# Side-chain edits at the interface of a minibinder with YjdI

A loop histidine stands out on the surface of YjdI, a putative Fe-S cluster protein from Sporolactobacillaceae and the target of the 74-residue helical minibinder described here. The binder's second helix crosses this histidine and a neighboring loop rich in proline and lysine, with the first and third helices adding contacts at the edges. All structures and binding effects are computed from modelled interfaces, and none is measured.

Target sequence: MAEDKHDYKSDDLIVSFYPNRCNHIGACVDTLKEVFNPEKKPWVNLDQASVEEICRTISLCPTGALQYERLDGGKKEQPPEITTIKPLENGPFFVHGNIEVMNEEGEIVGKNTRVALCRCKRSGNQPFCDGTHKNLRH

Starting binder sequence: PSFEEKLERVKELMRGYSYRRRLQVFLELEWIDYKAEYASEESAEEQIEYVRRKLGFVVDEKIIREIVRVFFNN

Each design makes one edit to the working design, meaning the best binder so far, and is compared with it.

## Helix 2 across the His24 and Pro38 loops

Leu23Gln places an amide where the binder's leucine rests against target His24 and Pro38. In this variant, the binder's predicted hold on the target is weaker, and leucine stays. No reliable pose emerges, so the glutamine's contacts are unknown. A polar group may be poorly suited to lying against these two rings.

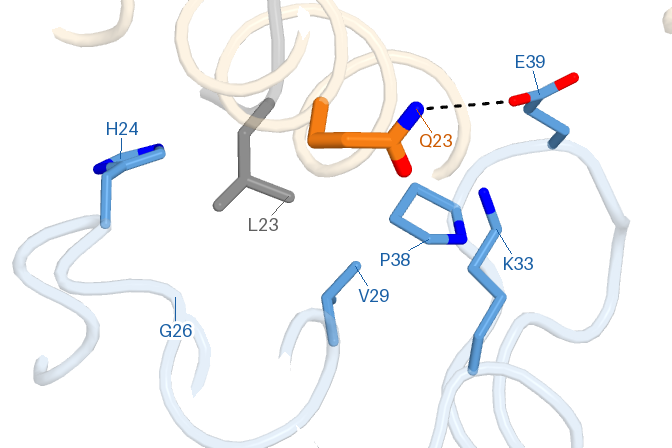
Leu23Gln near target His24, Val29 and Pro38, with the old side chain gray, the new one orange and target residues blue. Only one of the repeated predictions is pictured each time, with dashes for its possible hydrogen bonds; only those that persist from model to model count as bonds in the text.

Phe26Ile removes a binder ring that lies against target Pro38 and Glu39. The design is predicted to underperform the working design by a wide margin and is set aside. Its placement on the target is uncertain. Isoleucine is also hydrophobic, which suggests that the flat face or reach of the ring matters here.

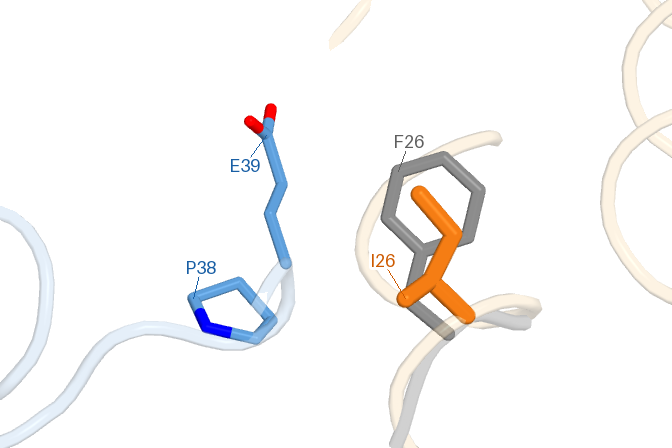
Phe26Ile beside target Pro38 and Glu39.

Leu27Glu introduces a charge where the binder's leucine meets target Pro38 and Trp43. The computed result is a large loss of binding, so leucine is retained. The variant has no dependable pose to inspect, but a likely cost is stripping water from a carboxylate to set it against a largely nonpolar patch.

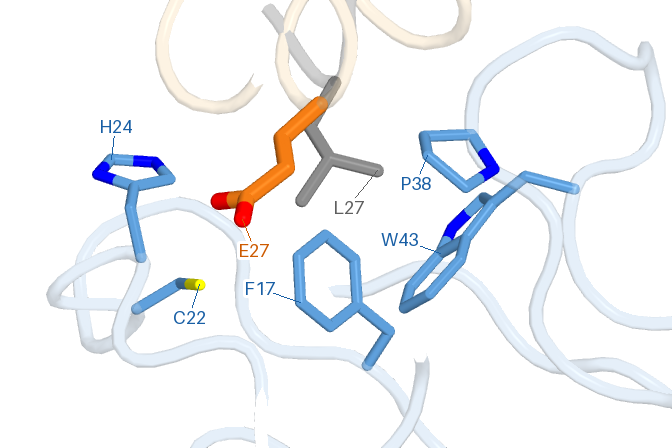
Leu27Glu laid onto the earlier design's pose, near target Phe17, His24, Pro38 and Trp43.

Glu30Asn shortens and neutralizes a binder side chain that leans on target Lys41 and Trp43. In the models, this edit seems favorable to binding, and the variant becomes the working design. Asn30 keeps both contacts and adds hydrogen bonds to the backbone of target Lys40 and Trp43, plausibly because an amide can donate as well as accept them.

The pose also shifts. Binder Arg20 trades its bond to the target His24 backbone and its packing against Ile25 for a salt bridge with Asp30. Binder Leu23 reaches target Val29, binder Glu28 bonds to His24, and binder Glu4 releases the Lys41 backbone. The benefit may therefore extend beyond the asparagine's own contacts.

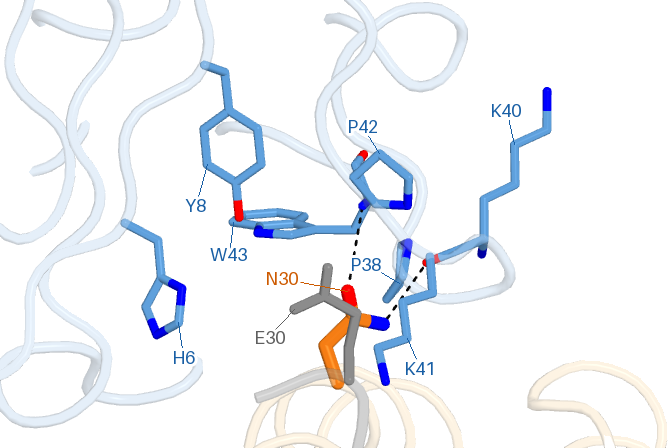
Glu30Asn among target Pro38, Lys40, Lys41, Pro42 and Trp43.

## The margins around Glu39, Lys41 and Asn20

Glu37Leu replaces a binder glutamate that forms a salt bridge with target Lys41. Introduced into this binder, it is a major setback for predicted binding and is not kept. The complex cannot be modelled with confidence. Leucine cannot pair with the lysine's charge, which may account for the loss.

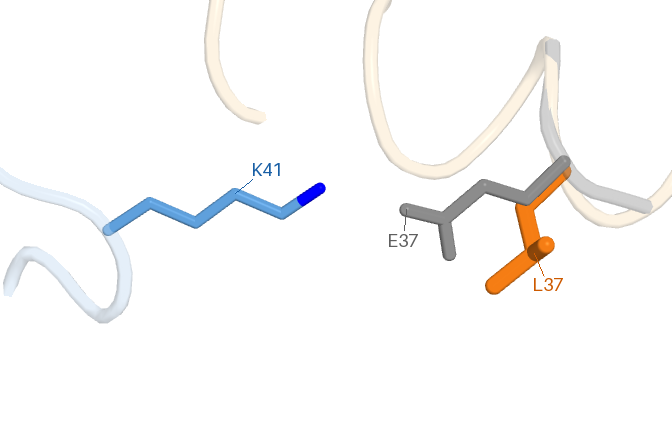
Glu37Leu laid onto the earlier design's pose, beside target Lys41.

Lys11Ala truncates a residue on binder helix 1 that forms a salt bridge with target Glu39. The variant's modelled grip on the target is weaker, and Lys11 remains. Alanine makes no lasting target contact. Elsewhere, binder Leu23 gains contact with target Pro38, but binder Asn30 and Trp31 lose interactions with target Trp43, and binder Phe57 leaves His24. The missing charge pair is the simplest explanation.

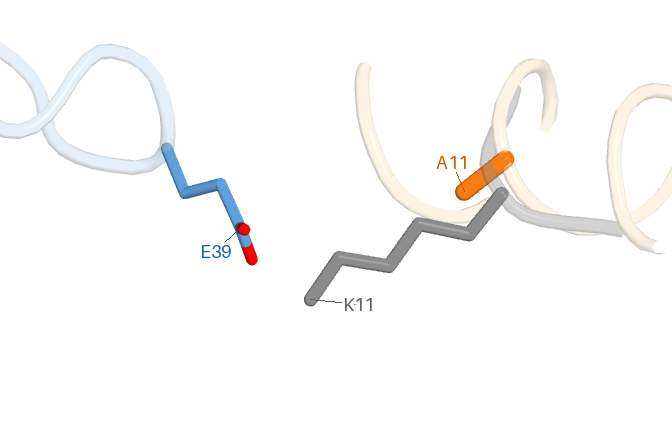
Lys11Ala opposite target Glu39.

Asp33Glu lengthens a binder acid that both touches target Lys41 and pairs with its charge. In predicted binding it roughly matches the working design, which keeps aspartate. Glu33 still touches the lysine but loses the salt bridge, and the pose moves. Binder Arg20 returns from target Asp30 to His24 and Ile25, while binder Glu28 loses its bond to His24. The contacts gained may offset those lost.

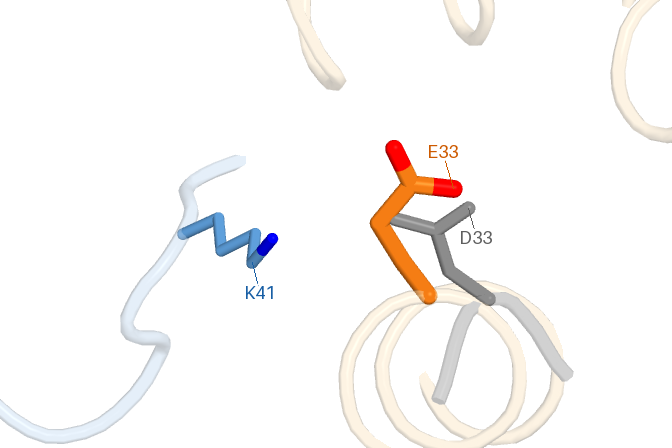
Asp33Glu next to target Lys41.

Lys54Glu reverses the charge of a residue on binder helix 3 that hydrogen-bonds to target Asn20. The prediction is a loss of binding, and the edit is dropped. Glu54 finds no steady partner, and binder Leu27 and Glu28 both come away from target His24, although binder Asn30 gains a bond to the target Pro38 backbone. The lysine may help keep this side of the binder seated.

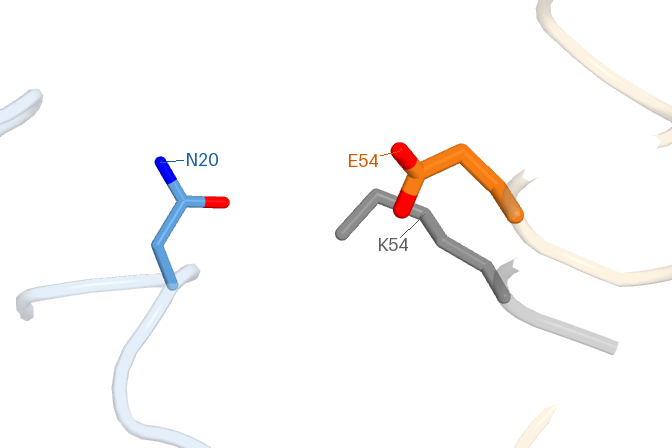
Lys54Glu facing target Asn20.

Phe3Trp enlarges a ring on binder helix 1 that rests on target Lys40 and Lys41. Placed in the working design, it appears inconsequential for predicted binding, so Phe3 is kept. Trp3 retains both contacts, touches target Glu39 and bonds to its backbone, while binder Asn30 loses its bond to the target Trp43 backbone. One interaction may simply be exchanged for another.

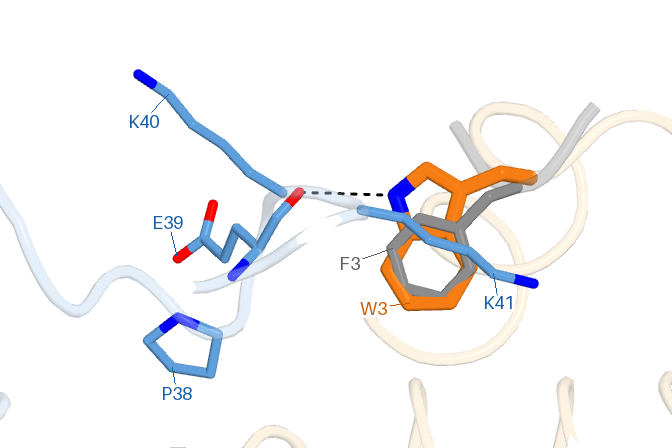
Phe3Trp alongside target Pro38, Glu39, Lys40 and Lys41.

## Helix 3 and the target's C-terminal helix

Gly56Phe adds a large ring where the binder's glycine only grazes target Asn135. The edit is a severe setback for modelled binding, and glycine stays. No trustworthy pose is obtained. There may be too little room for a side chain, or the binder may depend on a backbone shape that glycine adopts most easily.

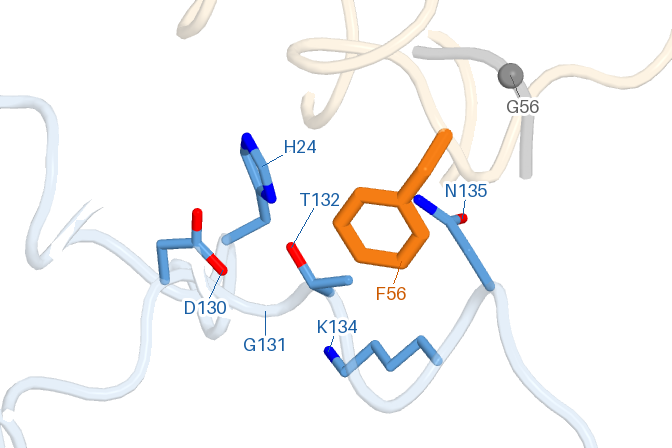
Gly56Phe laid onto the earlier design's pose, near target Asp130, Thr132, Lys134 and Asn135.

Phe57Tyr adds a hydroxyl to a binder residue that lies against target His24, Lys134 and Asn135 and bonds to Asn135 through its backbone. In this variant, the predicted hold on the target is much stronger, and Tyr57 joins Asn30 in the working design. The tyrosine hydrogen-bonds to His24 and Lys134, still packs against both, and keeps the backbone bond. Nearby, binder Arg53 gains a salt bridge with target Asp130 and a hydrogen bond to Thr132. The hydroxyl probably anchors the ring between the target's histidine loop and C-terminal helix, helping the arginine engage as well.

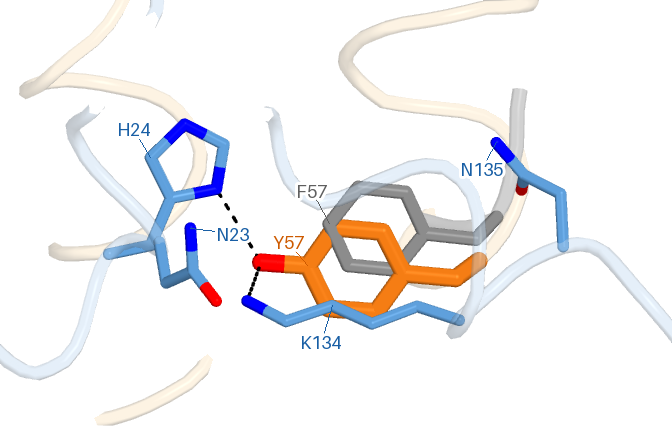
Phe57Tyr among target Asn23, His24, Lys134 and Asn135.

## The central face and its flanks

Phe26Tyr adds the same hydroxyl to the binder ring that covers target Pro38 and Glu39. The design is predicted to perform about as well as the working design, which retains Phe26. Tyrosine makes the same contacts and gains no hydrogen bond. Together with Phe26Ile, this suggests that the aromatic ring is the useful feature.

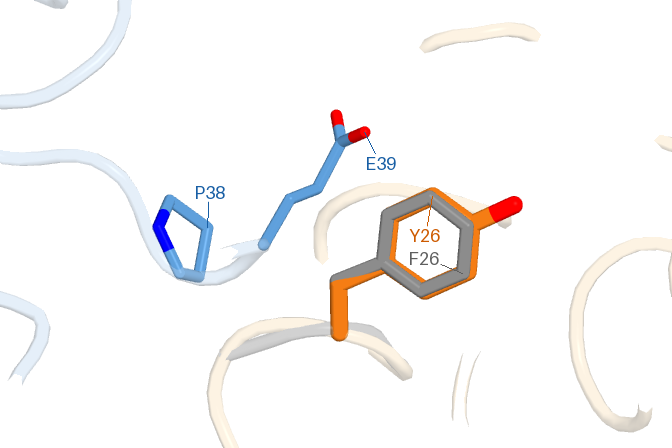
Phe26Tyr beside target Pro38 and Glu39.

Leu27Gln puts a neutral polar group at a binder position that now touches target His24 and Pro38. The computed effect on binding is a loss, and leucine remains. Gln27 touches the same residues, so the contacts alone do not explain the result. As with glutamate, partly burying a polar group may carry a cost that no new hydrogen bond repays.

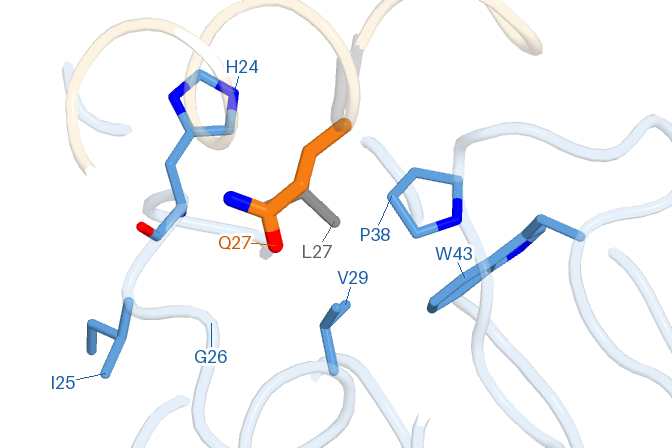
Leu27Gln near target His24, Val29, Pro38 and Trp43.

Glu28Asp shortens the binder acid that lies against target His24 and hydrogen-bonds to it. In the models, the edit seems strongly unfavorable to binding, and it is not carried forward. Asp28 preserves both interactions, but binder Tyr57 loses its hydrogen bond to target Lys134. Reaching the histidine with a shorter side chain may disturb the arrangement around the tyrosine, though this small change in contacts hardly explains so large a loss.

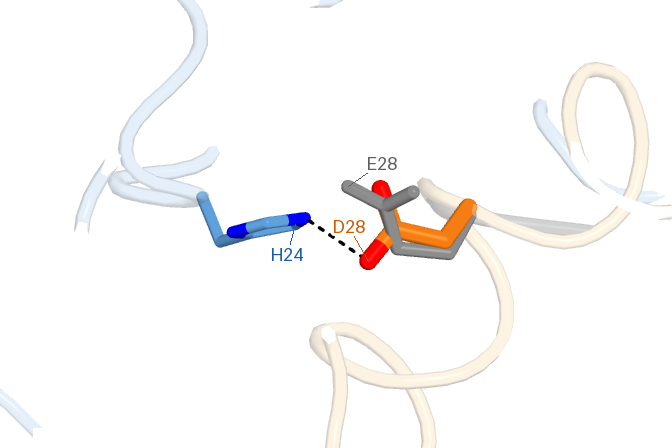
Glu28Asp next to target His24.

Tyr34His substitutes a smaller ring where the binder touches target His6 and Lys41. Introduced here, it is an essentially neutral change for predicted binding, and Tyr34 is kept. His34 stays against His6 but no longer reaches Lys41, suggesting that this particular contact with the lysine contributes little.

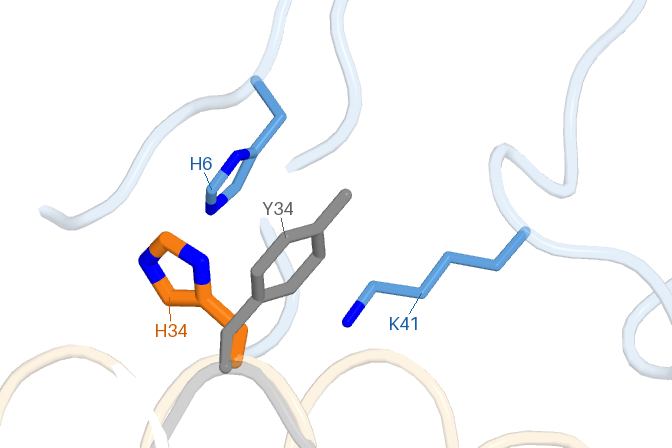
Tyr34His with target His6 and Lys41.

Gly56Ala adds just a methyl group to the binder glycine that brushes target Asn135. The variant's hold on the target is expected to be weaker, so glycine again stays. Ala56 has no consistent target contact, and the pose shifts. Binder Arg20, Leu23 and Glu28 lose interactions with target Asp30, Val29 and His24, respectively, while Arg20 moves onto His24 and binder Glu4 bonds to the target Lys41 backbone. Since phenylalanine is also disfavored, tight spacing or a backbone preference for glycine remains plausible.

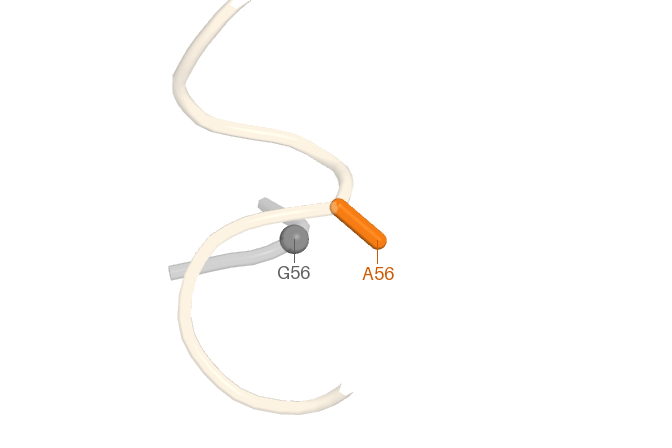
Gly56Ala with the old binder laid onto the new pose and no target residue close enough to be drawn.

Leu27Trp places a bulky indole where the binder's leucine meets target His24 and Pro38. The design falls far short of the working design in predicted binding and is set aside. Trp27 keeps those contacts and also reaches target Phe17, Cys22, Cys28 and Trp43, while binder Leu23 and Asn30 gain interactions with Pro38. However, binder Arg53 loses its links to target Asp130 and Thr132, and binder Tyr57 loses its hydrogen bond to His24. The added bulk appears to gain local packing at the expense of the polar contacts of helix 3.

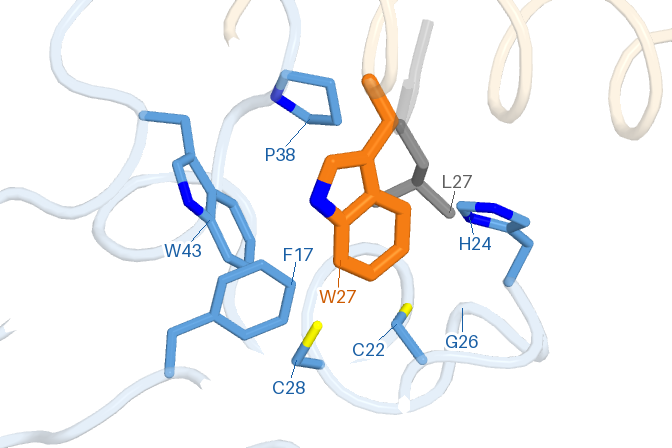
Leu27Trp among target Phe17, Cys22, His24, Cys28, Pro38 and Trp43.

## The whole interface

The best design overall carries Glu30Asn and Phe57Tyr. It is predicted to bind far better than the starting design, and its interface is modelled with confidence.

Final binder sequence: PSFEEKLERVKELMRGYSYRRRLQVFLELNWIDYKAEYASEESAEEQIEYVRRKLGYVVDEKIIREIVRVFFNN

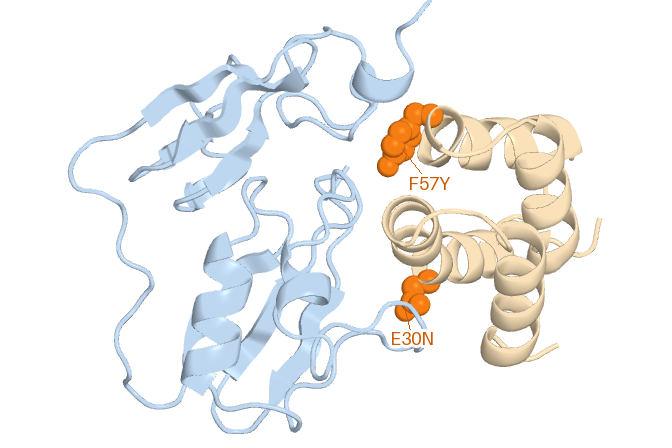
The final complex, with the target pale blue, the binder pale orange and the side chains changed by Glu30Asn and Phe57Tyr as orange spheres.

The predictions favor a binder with closely fitted nonpolar residues on helix 2 and specific polar contacts around them. Binder positions 23 and 27 suit leucine, against target Val29 and against His24 and Pro38, respectively. Position 26 suits an aromatic ring, phenylalanine or tyrosine, over target Pro38 and Glu39.

Among the polar positions, asparagine at 30 bonds to the backbone of the target's Lys40 loop. Tyrosine at 57 links target His24 and Lys134, accompanied by glutamate at 28 on His24 and by binder Arg53 on target Asp130 and Thr132. At the margins, the predictions favor keeping binder Lys11, Glu37 and Lys54 opposite target Glu39, Lys41 and Asn20, respectively. Binder positions 3, 33 and 34 tolerate the similar residues tried, without clear benefit.

The changes to avoid, according to the models, are polar replacements for the two leucines, tryptophan at 27, isoleucine at 26, a shorter acid at 28, an added side chain at Gly56, and removal or reversal of the charges at 11, 37 and 54.